# A Nanobody Meets the Helices of an SDR Oxidoreductase

Let's begin with a histidine. It sits on a helix of our target, a bacterial SDR family oxidoreductase, with a glutamate one turn before it and a small greasy patch just after. Our binder is a nanobody, and both chains are numbered sequentially.

Target sequence: MKNNKTALITGCTSGIGKALSVKFAQEGYNLILVARNEDKLKELSNHLSQAFHIKSVFIAYALEKPEAAEYVFRRVQELDLKIAVLVNNAGFNEFGSFIKTSREKEHDMMHLHMFFVTDMMKLFLPSMLDNKQGKILNIGSTGSYISCPYDAVYAATKSYILSVSKGINAELKGTGVTITTLCPGSTKTEFAAKAGMEDTLLFKLFVMSPERVADIAYKALMKRKTAVVAGIYNKILVMSSYILPNRFVDYISKVMLGNQR

Starting binder sequence: EVQLVESGGGLVQAGGSLRLSCVASGIISSLYSAAWYRQPPGNERDWVATIWLDSPTYADSVKGRFTVSRDNAKNTLYLQMNSLEPEDTATYYCWDISASIWGQGTLVTVSS

Predicted starting complex, target first:
Amino acid sequence: MKNNKTALITGCTSGIGKALSVKFAQEGYNLILVARNEDKLKELSNHLSQAFHIKSVFIAYALEKPEAAEYVFRRVQELDLKIAVLVNNAGFNEFGSFIKTSREKEHDMMHLHMFFVTDMMKLFLPSMLDNKQGKILNIGSTGSYISCPYDAVYAATKSYILSVSKGINAELKGTGVTITTLCPGSTKTEFAAKAGMEDTLLFKLFVMSPERVADIAYKALMKRKTAVVAGIYNKILVMSSYILPNRFVDYISKVMLGNQR
Amino acid sequence: EVQLVESGGGLVQAGGSLRLSCVASGIISSLYSAAWYRQPPGNERDWVATIWLDSPTYADSVKGRFTVSRDNAKNTLYLQMNSLEPEDTATYYCWDISASIWGQGTLVTVSS
Repeated sequence: MKNNKTALITGCTSGIGKALSVKFAQEGYNLILVARNEDKLKELSNHLSQAFHIKSVFIAYALEKPEAAEYVFRRVQELDLKIAVLVNNAGFNEFGSFIKTSREKEHDMMHLHMFFVTDMMKLFLPSMLDNKQGKILNIGSTGSYISCPYDAVYAATKSYILSVSKGINAELKGTGVTITTLCPGSTKTEFAAKAGMEDTLLFKLFVMSPERVADIAYKALMKRKTAVVAGIYNKILVMSSYILPNRFVDYISKVMLGNQR
Repeated sequence: EVQLVESGGGLVQAGGSLRLSCVASGIISSLYSAAWYRQPPGNERDWVATIWLDSPTYADSVKGRFTVSRDNAKNTLYLQMNSLEPEDTATYYCWDISASIWGQGTLVTVSS
């Protein structure tokens, strides 16, 4: 059995990435699951293979390391697999007052969101172009569009993802390869809880389940959309940022993202 | 913290029916991506059913006899088990896939 399509999914052991892994397995994709936690990877891989009768393999690696994209690419080549779908979802957040957040973690976040994602596209696009078929899904954020007090570096890296994705996608017109950016707001994820965002006003008002976000992302990817903001309230938030003065948008964002201390 | 509590297990005669419940607590759990597993005595856990949003998938051994469903308002996952056979005897576990949390299990014994 050799004709099933393969999807590679980064950050697949929690949140939206995990939900996407289940969705792709349900749709019959073989999987390459990439994350740092080997035990969680094995658990998920075993379940998806059993429940959906697909082939699933995993790669355990710390993706913020400078060599990570080459490592993943080499492992995929060693498996003699070609991928039809690349999902760049791996990420984390260093939430807090800028003067108190960790420089080291901010550098790791920049590497993971910007350098790793860029390198993954650079390494995997040639094969997709040769085959004249491929889909890349990059996970952005509403922070790709609006200022985010307490999340300034995070939002900047997600703005990078949106901008670089749109630019490369325009170059790919007519090739059979597309890049879709899915921009979620707050979700009910382990990621959000670990980042300390659970008590923010934004989380309480605009929360979506990771499965709902994944469903929107999958549909947008299959329709080859360029960029989609997940959820109606998040779309309204993004649209309002184009109309209102920056000072007002910054104030509302500060209130909505601020700790309710 | 997410916690899962299964209930509804018990002793039933072959051909009978049971409905298992899995109640999830915590703000993160939605049970939109969840599964039922079972562990027969002396054996490893076997997959029974998975639900993704509203789309269920079943193991061949239970197709047509078992139905999984979810009540979003009660944050509860159900497993309706009909036409039970002795080989369905097992401890049944609920797994919230998104949260990576297993319940403690509920024992189902099907007597011949």

That histidine is H47, between E43 and the A51/F52 patch. Alongside lies a second helix, running from K18 through A19 and V22 to Q26, and beyond it an acidic edge, E211 and D215. In the starting pose, binder W95 covers E43 and H47, binder W52 lies along the second helix, and binder T50 hydrogen-bonds to H47.

One caution: the poses are computed, and every change in binding I quote is a structure prediction model's own rating of that variant's interface, not a measurement.

## CDR1 and the tryptophan over H47

Our first candidate carries two mutations, S33->M in CDR1 and W95->Y in CDR3. It is less likely to bind, by the model, so the starting design remains the current lead. Binder S33 touches only E211; M33 also reaches K18, A19 and V22. Y95 hydrogen-bonds to E43 but gives up H47. Perhaps the smaller aromatic ring costs more than the methionine adds, though the pair can't be separated here.

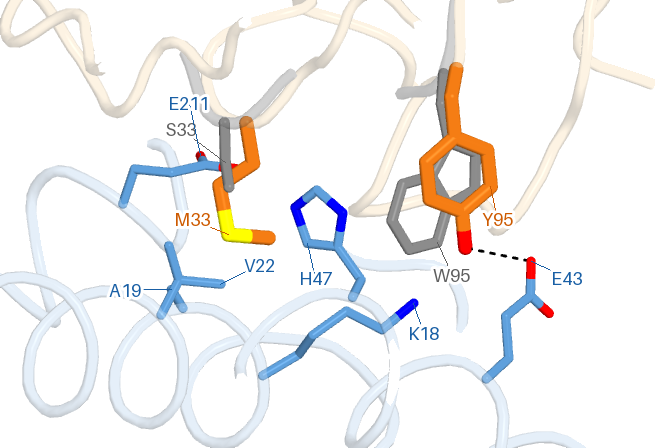
S33->M and W95->Y beside target residues K18, A19, V22, E43, H47 and E211, with the old side chains gray, the new ones orange and the target blue. Here and below, any dashes link polar atoms that lie close in one sampled model; the description keeps to bonds found in a majority of the models.

Now A35->P, also in CDR1. The model predicts a large loss, and the lead stays put. A35 has only a slight contact with H47, and P35 has no reliably placed one. With so little contact at stake, the likelier problem is proline's rigidity disturbing the binder itself.

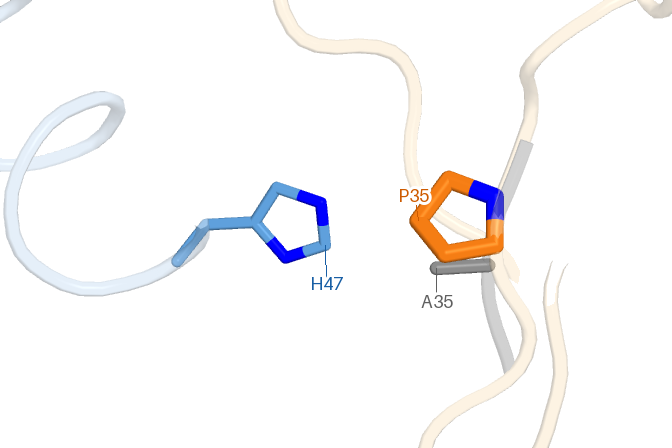
A35->P near target residue H47.

Next, Y32->M, facing the acidic edge. This candidate is more likely to bind, by the model, and becomes the current lead. Y32 touches S209 and E211; M32 keeps only E211. The new contacts are in CDR3 and just after it: S98 pairs backbone to backbone with G15, the S100 side chain hydrogen-bonds to the backbone of T13, and W102 packs against E43. So the predicted gain may come from the neighbors resettling, rather than from methionine's own grip.

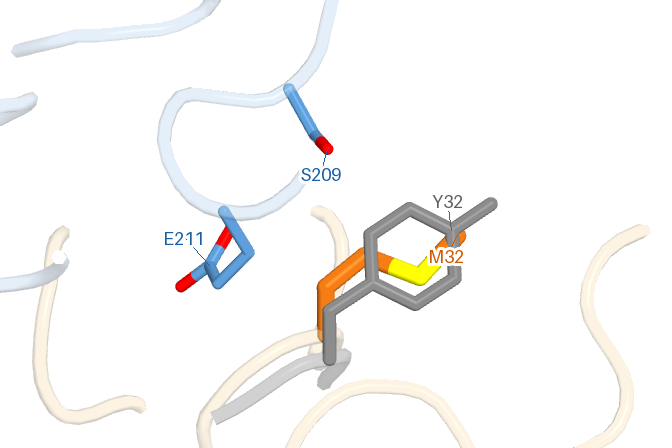
Y32->M near target residues S209 and E211.

## CDR2 along the second helix

Two CDR2 mutations arrive together: W52->F and S55->K. The outcome is a predicted gain, and both are carried forward in the new lead. F52 still lies on A19, V22, K23, Q26 and E211, giving up A214 and a hydrogen bond to Q26. K55 now packs against Q26, where S55 had only a faint contact. The longer lysine probably helps cover that end of the helix, but we can't divide the credit. Notice, too, that the new CDR3 contacts with G15 and T13 vanish, so the prediction doesn't seem to depend on them.

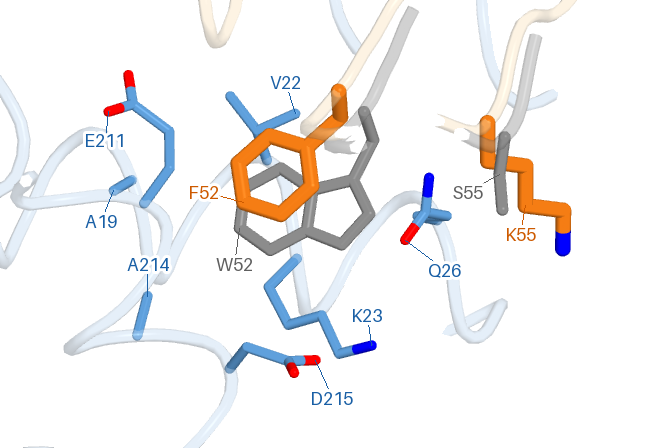
W52->F and S55->K over target residues A19, V22, K23, Q26, E211, A214 and D215.

## CDR3 between K18 and E43

Here the candidate combines S98->I with S100->D. It is more likely to bind, by the model, and takes over as the current lead. S98 has a hydrogen bond to E211; I98 trades it for packing across K18, A19, P210 and E211. S100 hydrogen-bonds to K18, whereas D100 sits close to E43, acid beside acid, which ought to be unfavorable. My inference is that the isoleucine's larger nonpolar surface outweighs that, but the two mutations are never tested apart.

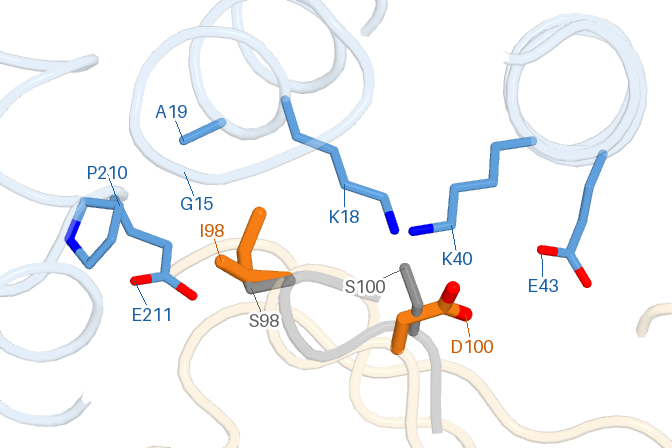
S98->I and S100->D near target residues G15, K18, A19, K40, E43, P210 and E211.

So would it help to remove that acid? The next candidate has D100->T along with W95->Y. It is far less likely to bind, by the model, and the lead is unchanged. T100 looks good on paper: it hydrogen-bonds to K18 and packs on E43 without the like charge. Y95, however, keeps H47 and loses E43, while T50 loses its packing on H47. The smaller ring at 95 is a plausible culprit, not a proven one.

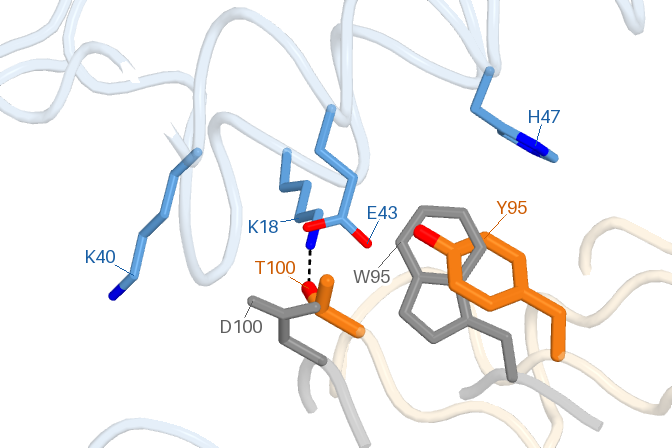
W95->Y and D100->T near target residues K18, K40, E43 and H47.

## Where CDR2 meets H47 and F52

Consider T50->Y in CDR2 and I98->W in CDR3, two much bigger side chains at once. The predicted loss is large, and the lead holds. T50 normally hydrogen-bonds to H47 and packs on it, while I98 covers K18, A19, P210 and E211. Neither replacement settles into a reliable position. Sheer bulk is the natural suspect, at one site or both.

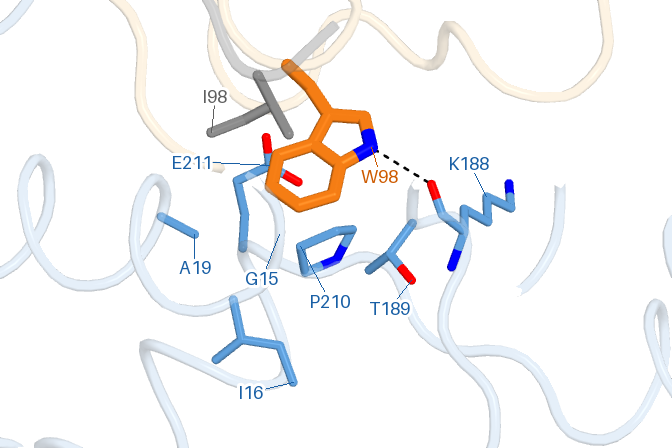
I98->W near target residues G15, I16, A19, K188, T189, P210 and E211.

The next pair is T50->H and F52->L. This candidate is much less likely to bind, by the model, and isn't carried forward. H50 actually keeps the hydrogen bond to H47, but its packing moves to target F52. Binder L52 loses A19 while holding V22, K23, Q26 and E211. Elsewhere, binder D96 comes close to E211, again acid near acid. Keeping one hydrogen bond evidently isn't enough.

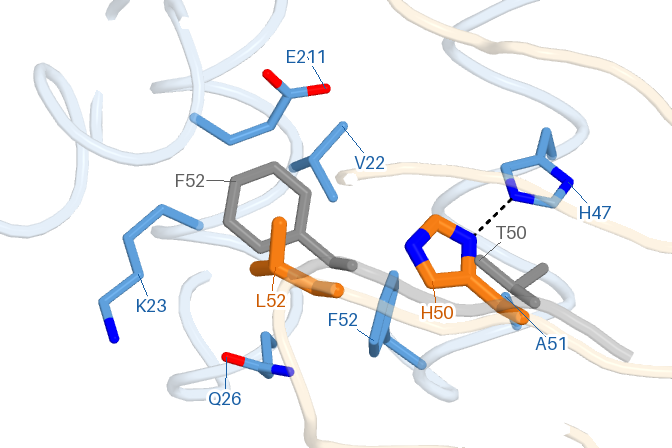
T50->H and F52->L near target residues V22, K23, Q26, H47, A51, F52 and E211.

F52->L returns, now with T57->Q. By the model this one is less likely to bind, a plain loss rather than a large one, and the lead stays. L52 again gives up A19, although its backbone gains a hydrogen bond to Q26. Q57 still packs on target F52, but the T57 side chain's hydrogen bond to the A51 backbone is gone. Leucine's lack of an aromatic ring may matter, but it has company in both tests.

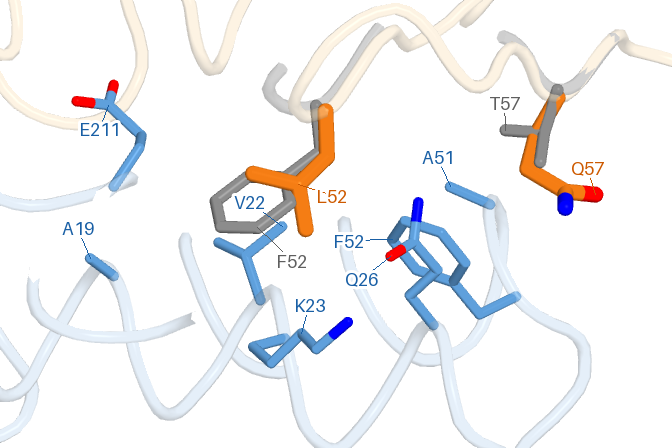
F52->L and T57->Q near target residues A19, V22, K23, Q26, A51, F52 and E211.

Now A35->L with T57->V. The model predicts a large loss, so we keep the current lead. V57 can't make the side-chain hydrogen bond to A51, though it still packs on F52. L35 has no more than a slight contact with H47, yet T50 loses both its hydrogen bond and its packing there. Which mutation is responsible? This candidate alone can't say.

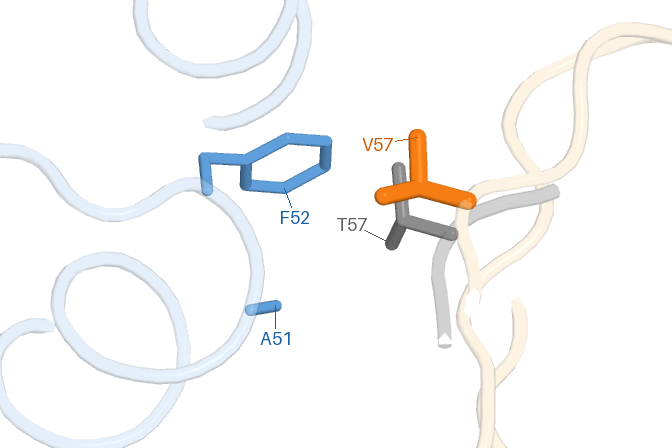
T57->V near target residues A51 and F52.

## The acidic edge at E211 and D215

At this edge we try L53->N, paired with W95->K in CDR3. The candidate is far less likely to bind, by the model, and the lead survives. On contacts alone that is surprising: N53 hydrogen-bonds to D215 and to the E211 backbone, and K95 forms a salt bridge with E43. But K95 no longer packs on H47, and lysine has no aromatic face to offer. That may be the cost, though L53->N could share it.

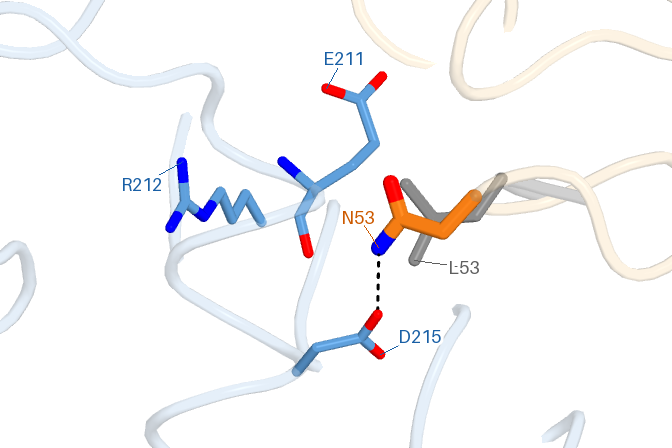
L53->N near target residues E211, R212 and D215.

## CDR1 and its outer rim

I27->N and W95->N come next, both swapping a nonpolar side chain for a small polar one. The result is a large predicted loss, and neither is kept. I27 has only slight contacts with K188 and E198, so little is given up there. W95 loses both E43 and H47, and N95 finds no steady partner. The loss at 95 looks heavier, but the two remain tangled.

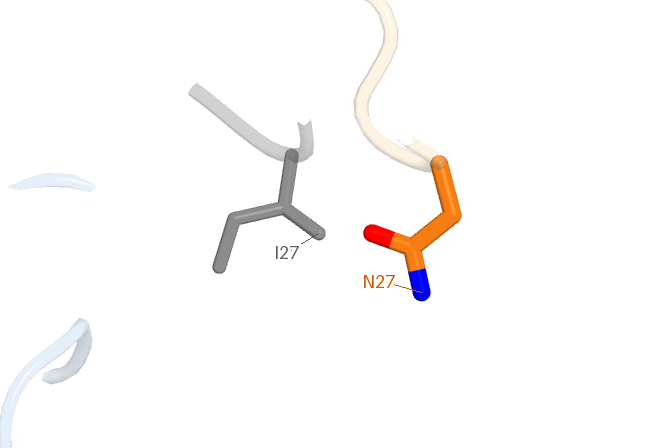
I27->N, with the old binder laid onto the new pose and no target residue close enough to be drawn.

Here is A35->L again, this time alone. The predicted loss is still large, and the lead doesn't move. L35 barely meets A51, but T50 again loses H47, and T57 loses its hydrogen bond to A51. The added bulk probably displaces its neighbors. So this mutation is harmful by itself, in the model's view, whatever T57->V adds.

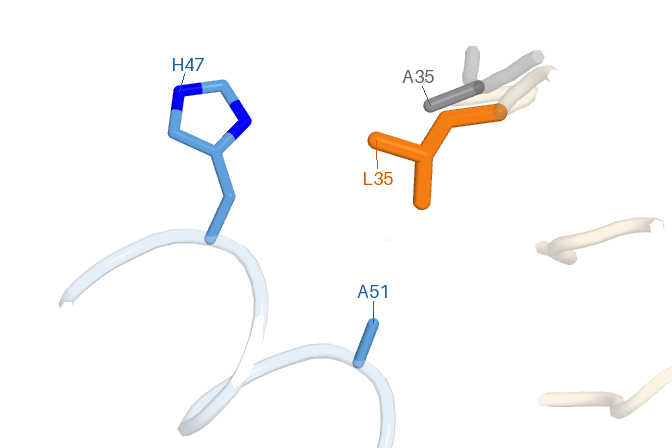
A35->L near target residues H47 and A51.

I28->T swaps a nonpolar side chain for a more polar one. The model sees essentially no change, and the lead stays. T28 gives up packing on A192 for a faint touch on K188, and S33 loses its hydrogen bond to E211. Neither contact seems to carry much weight.

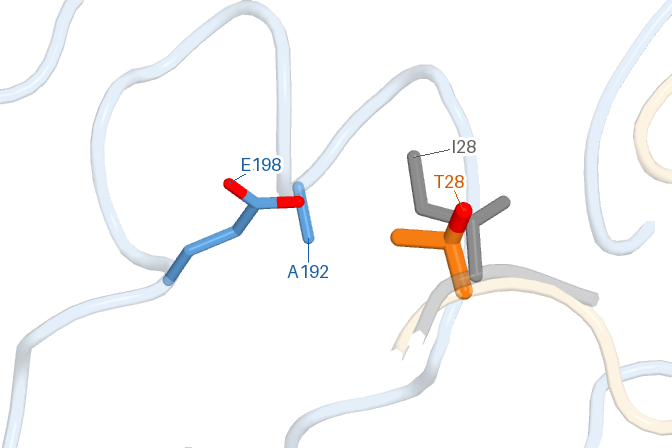
I28->T near target residues A192 and E198.

Back in CDR2, we pair T50->P with T57->V. This candidate is far less likely to bind, by the model, and is dropped. P50 packs on A51 and F52 but leaves H47; V57 keeps only a slight contact with Q26. Neither new side chain can hydrogen-bond, so two polar links disappear together, a reasonable explanation for the loss.

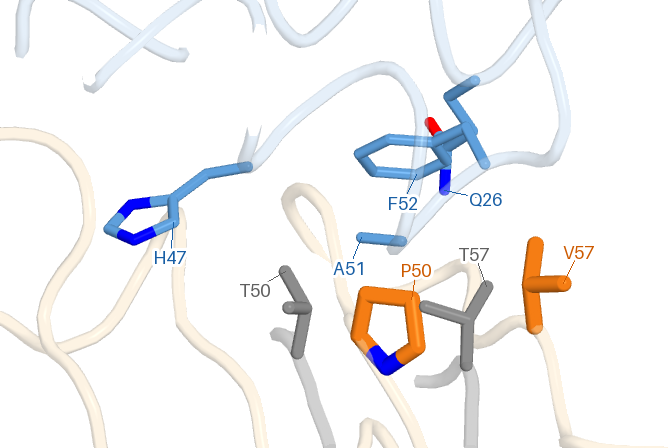
T50->P and T57->V near target residues Q26, H47, A51 and F52.

S30->Y puts a large aromatic on the rim. Predicted binding stays about level, and the lead is retained. Y30 merely grazes K188, where S30 grazed E211. The S29 backbone gains a hydrogen bond to K188, while D96 moves close to E211. Size seems to buy little where there's no firm surface to cover.

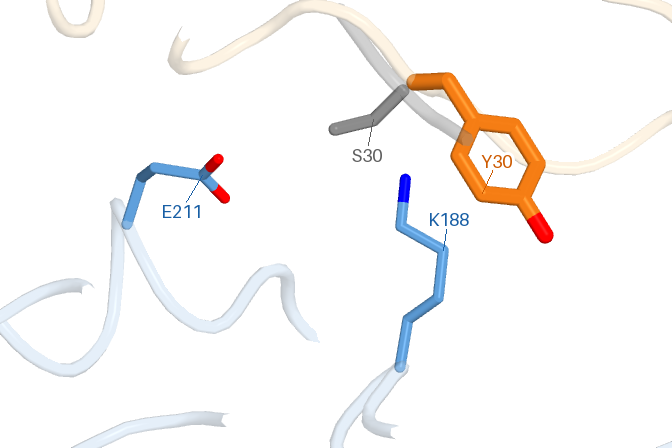
S30->Y near target residues K188 and E211.

Then I28->V, a trim of one carbon. Again the model sees no real difference, and the lead stands. V28 still packs on A192, as I28 does, which fits so small a change.

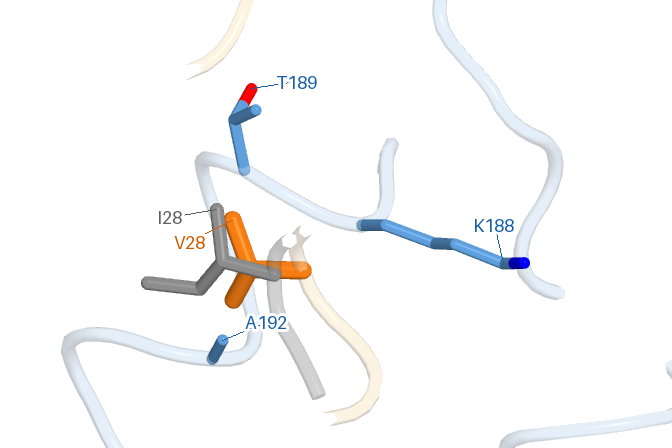
I28->V near target residues K188, T189 and A192.

## The assembled interface

The best design overall is the one carrying Y32->M, W52->F, S55->K, S98->I and S100->D. By the model, it is far more likely to bind than the starting design.

Final binder sequence: EVQLVESGGGLVQAGGSLRLSCVASGIISSLMSAAWYRQPPGNERDWVATIFLDKPTYADSVKGRFTVSRDNAKNTLYLQMNSLEPEDTATYYCWDIIADIWGQGTLVTVSS

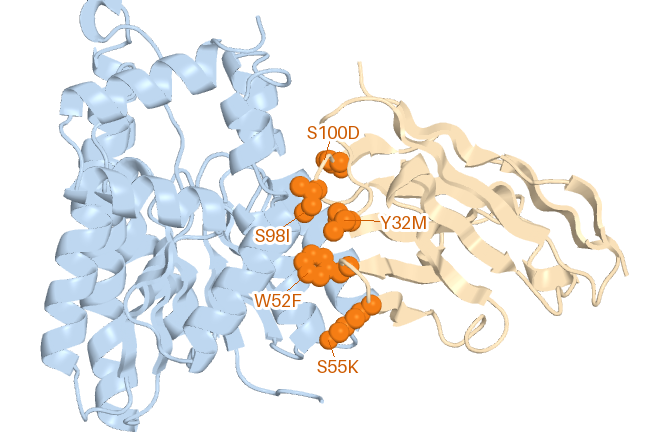
The whole final complex, with the target pale blue, the binder pale orange and the side chains that differ from the start as orange spheres.

## What this target wants from a binder

Around H47 and E43, the predictions favor tryptophan at 95: tyrosine, lysine and asparagine all appear in losing candidates, though always with a second mutation. Threonine at 50 is the safest choice for H47, and threonine at 57 for the A51 backbone, with the same caveat. Position 35 should stay small; leucine alone brings a large predicted loss, and proline does too.

Along the K18 to Q26 helix, the predictions favor broad nonpolar cover: phenylalanine at 52, with lysine at 55 reaching Q26, and isoleucine at 98. Leucine at 52 and tryptophan at 98 appear only in losing pairs. Toward E211, methionine at 32 is favored on its own evidence, and leucine at 53 is worth keeping, since asparagine fails only in company. At 100, aspartate belongs to the best design, but its closeness to E43 is no reason to seek more acid there.

The rim is forgiving: positions 28 and 30 accept changes with little predicted effect. Above all, avoid judging a mutation by its own new contacts. A fresh hydrogen bond or salt bridge can come with a worse prediction when the packing around H47 is disturbed.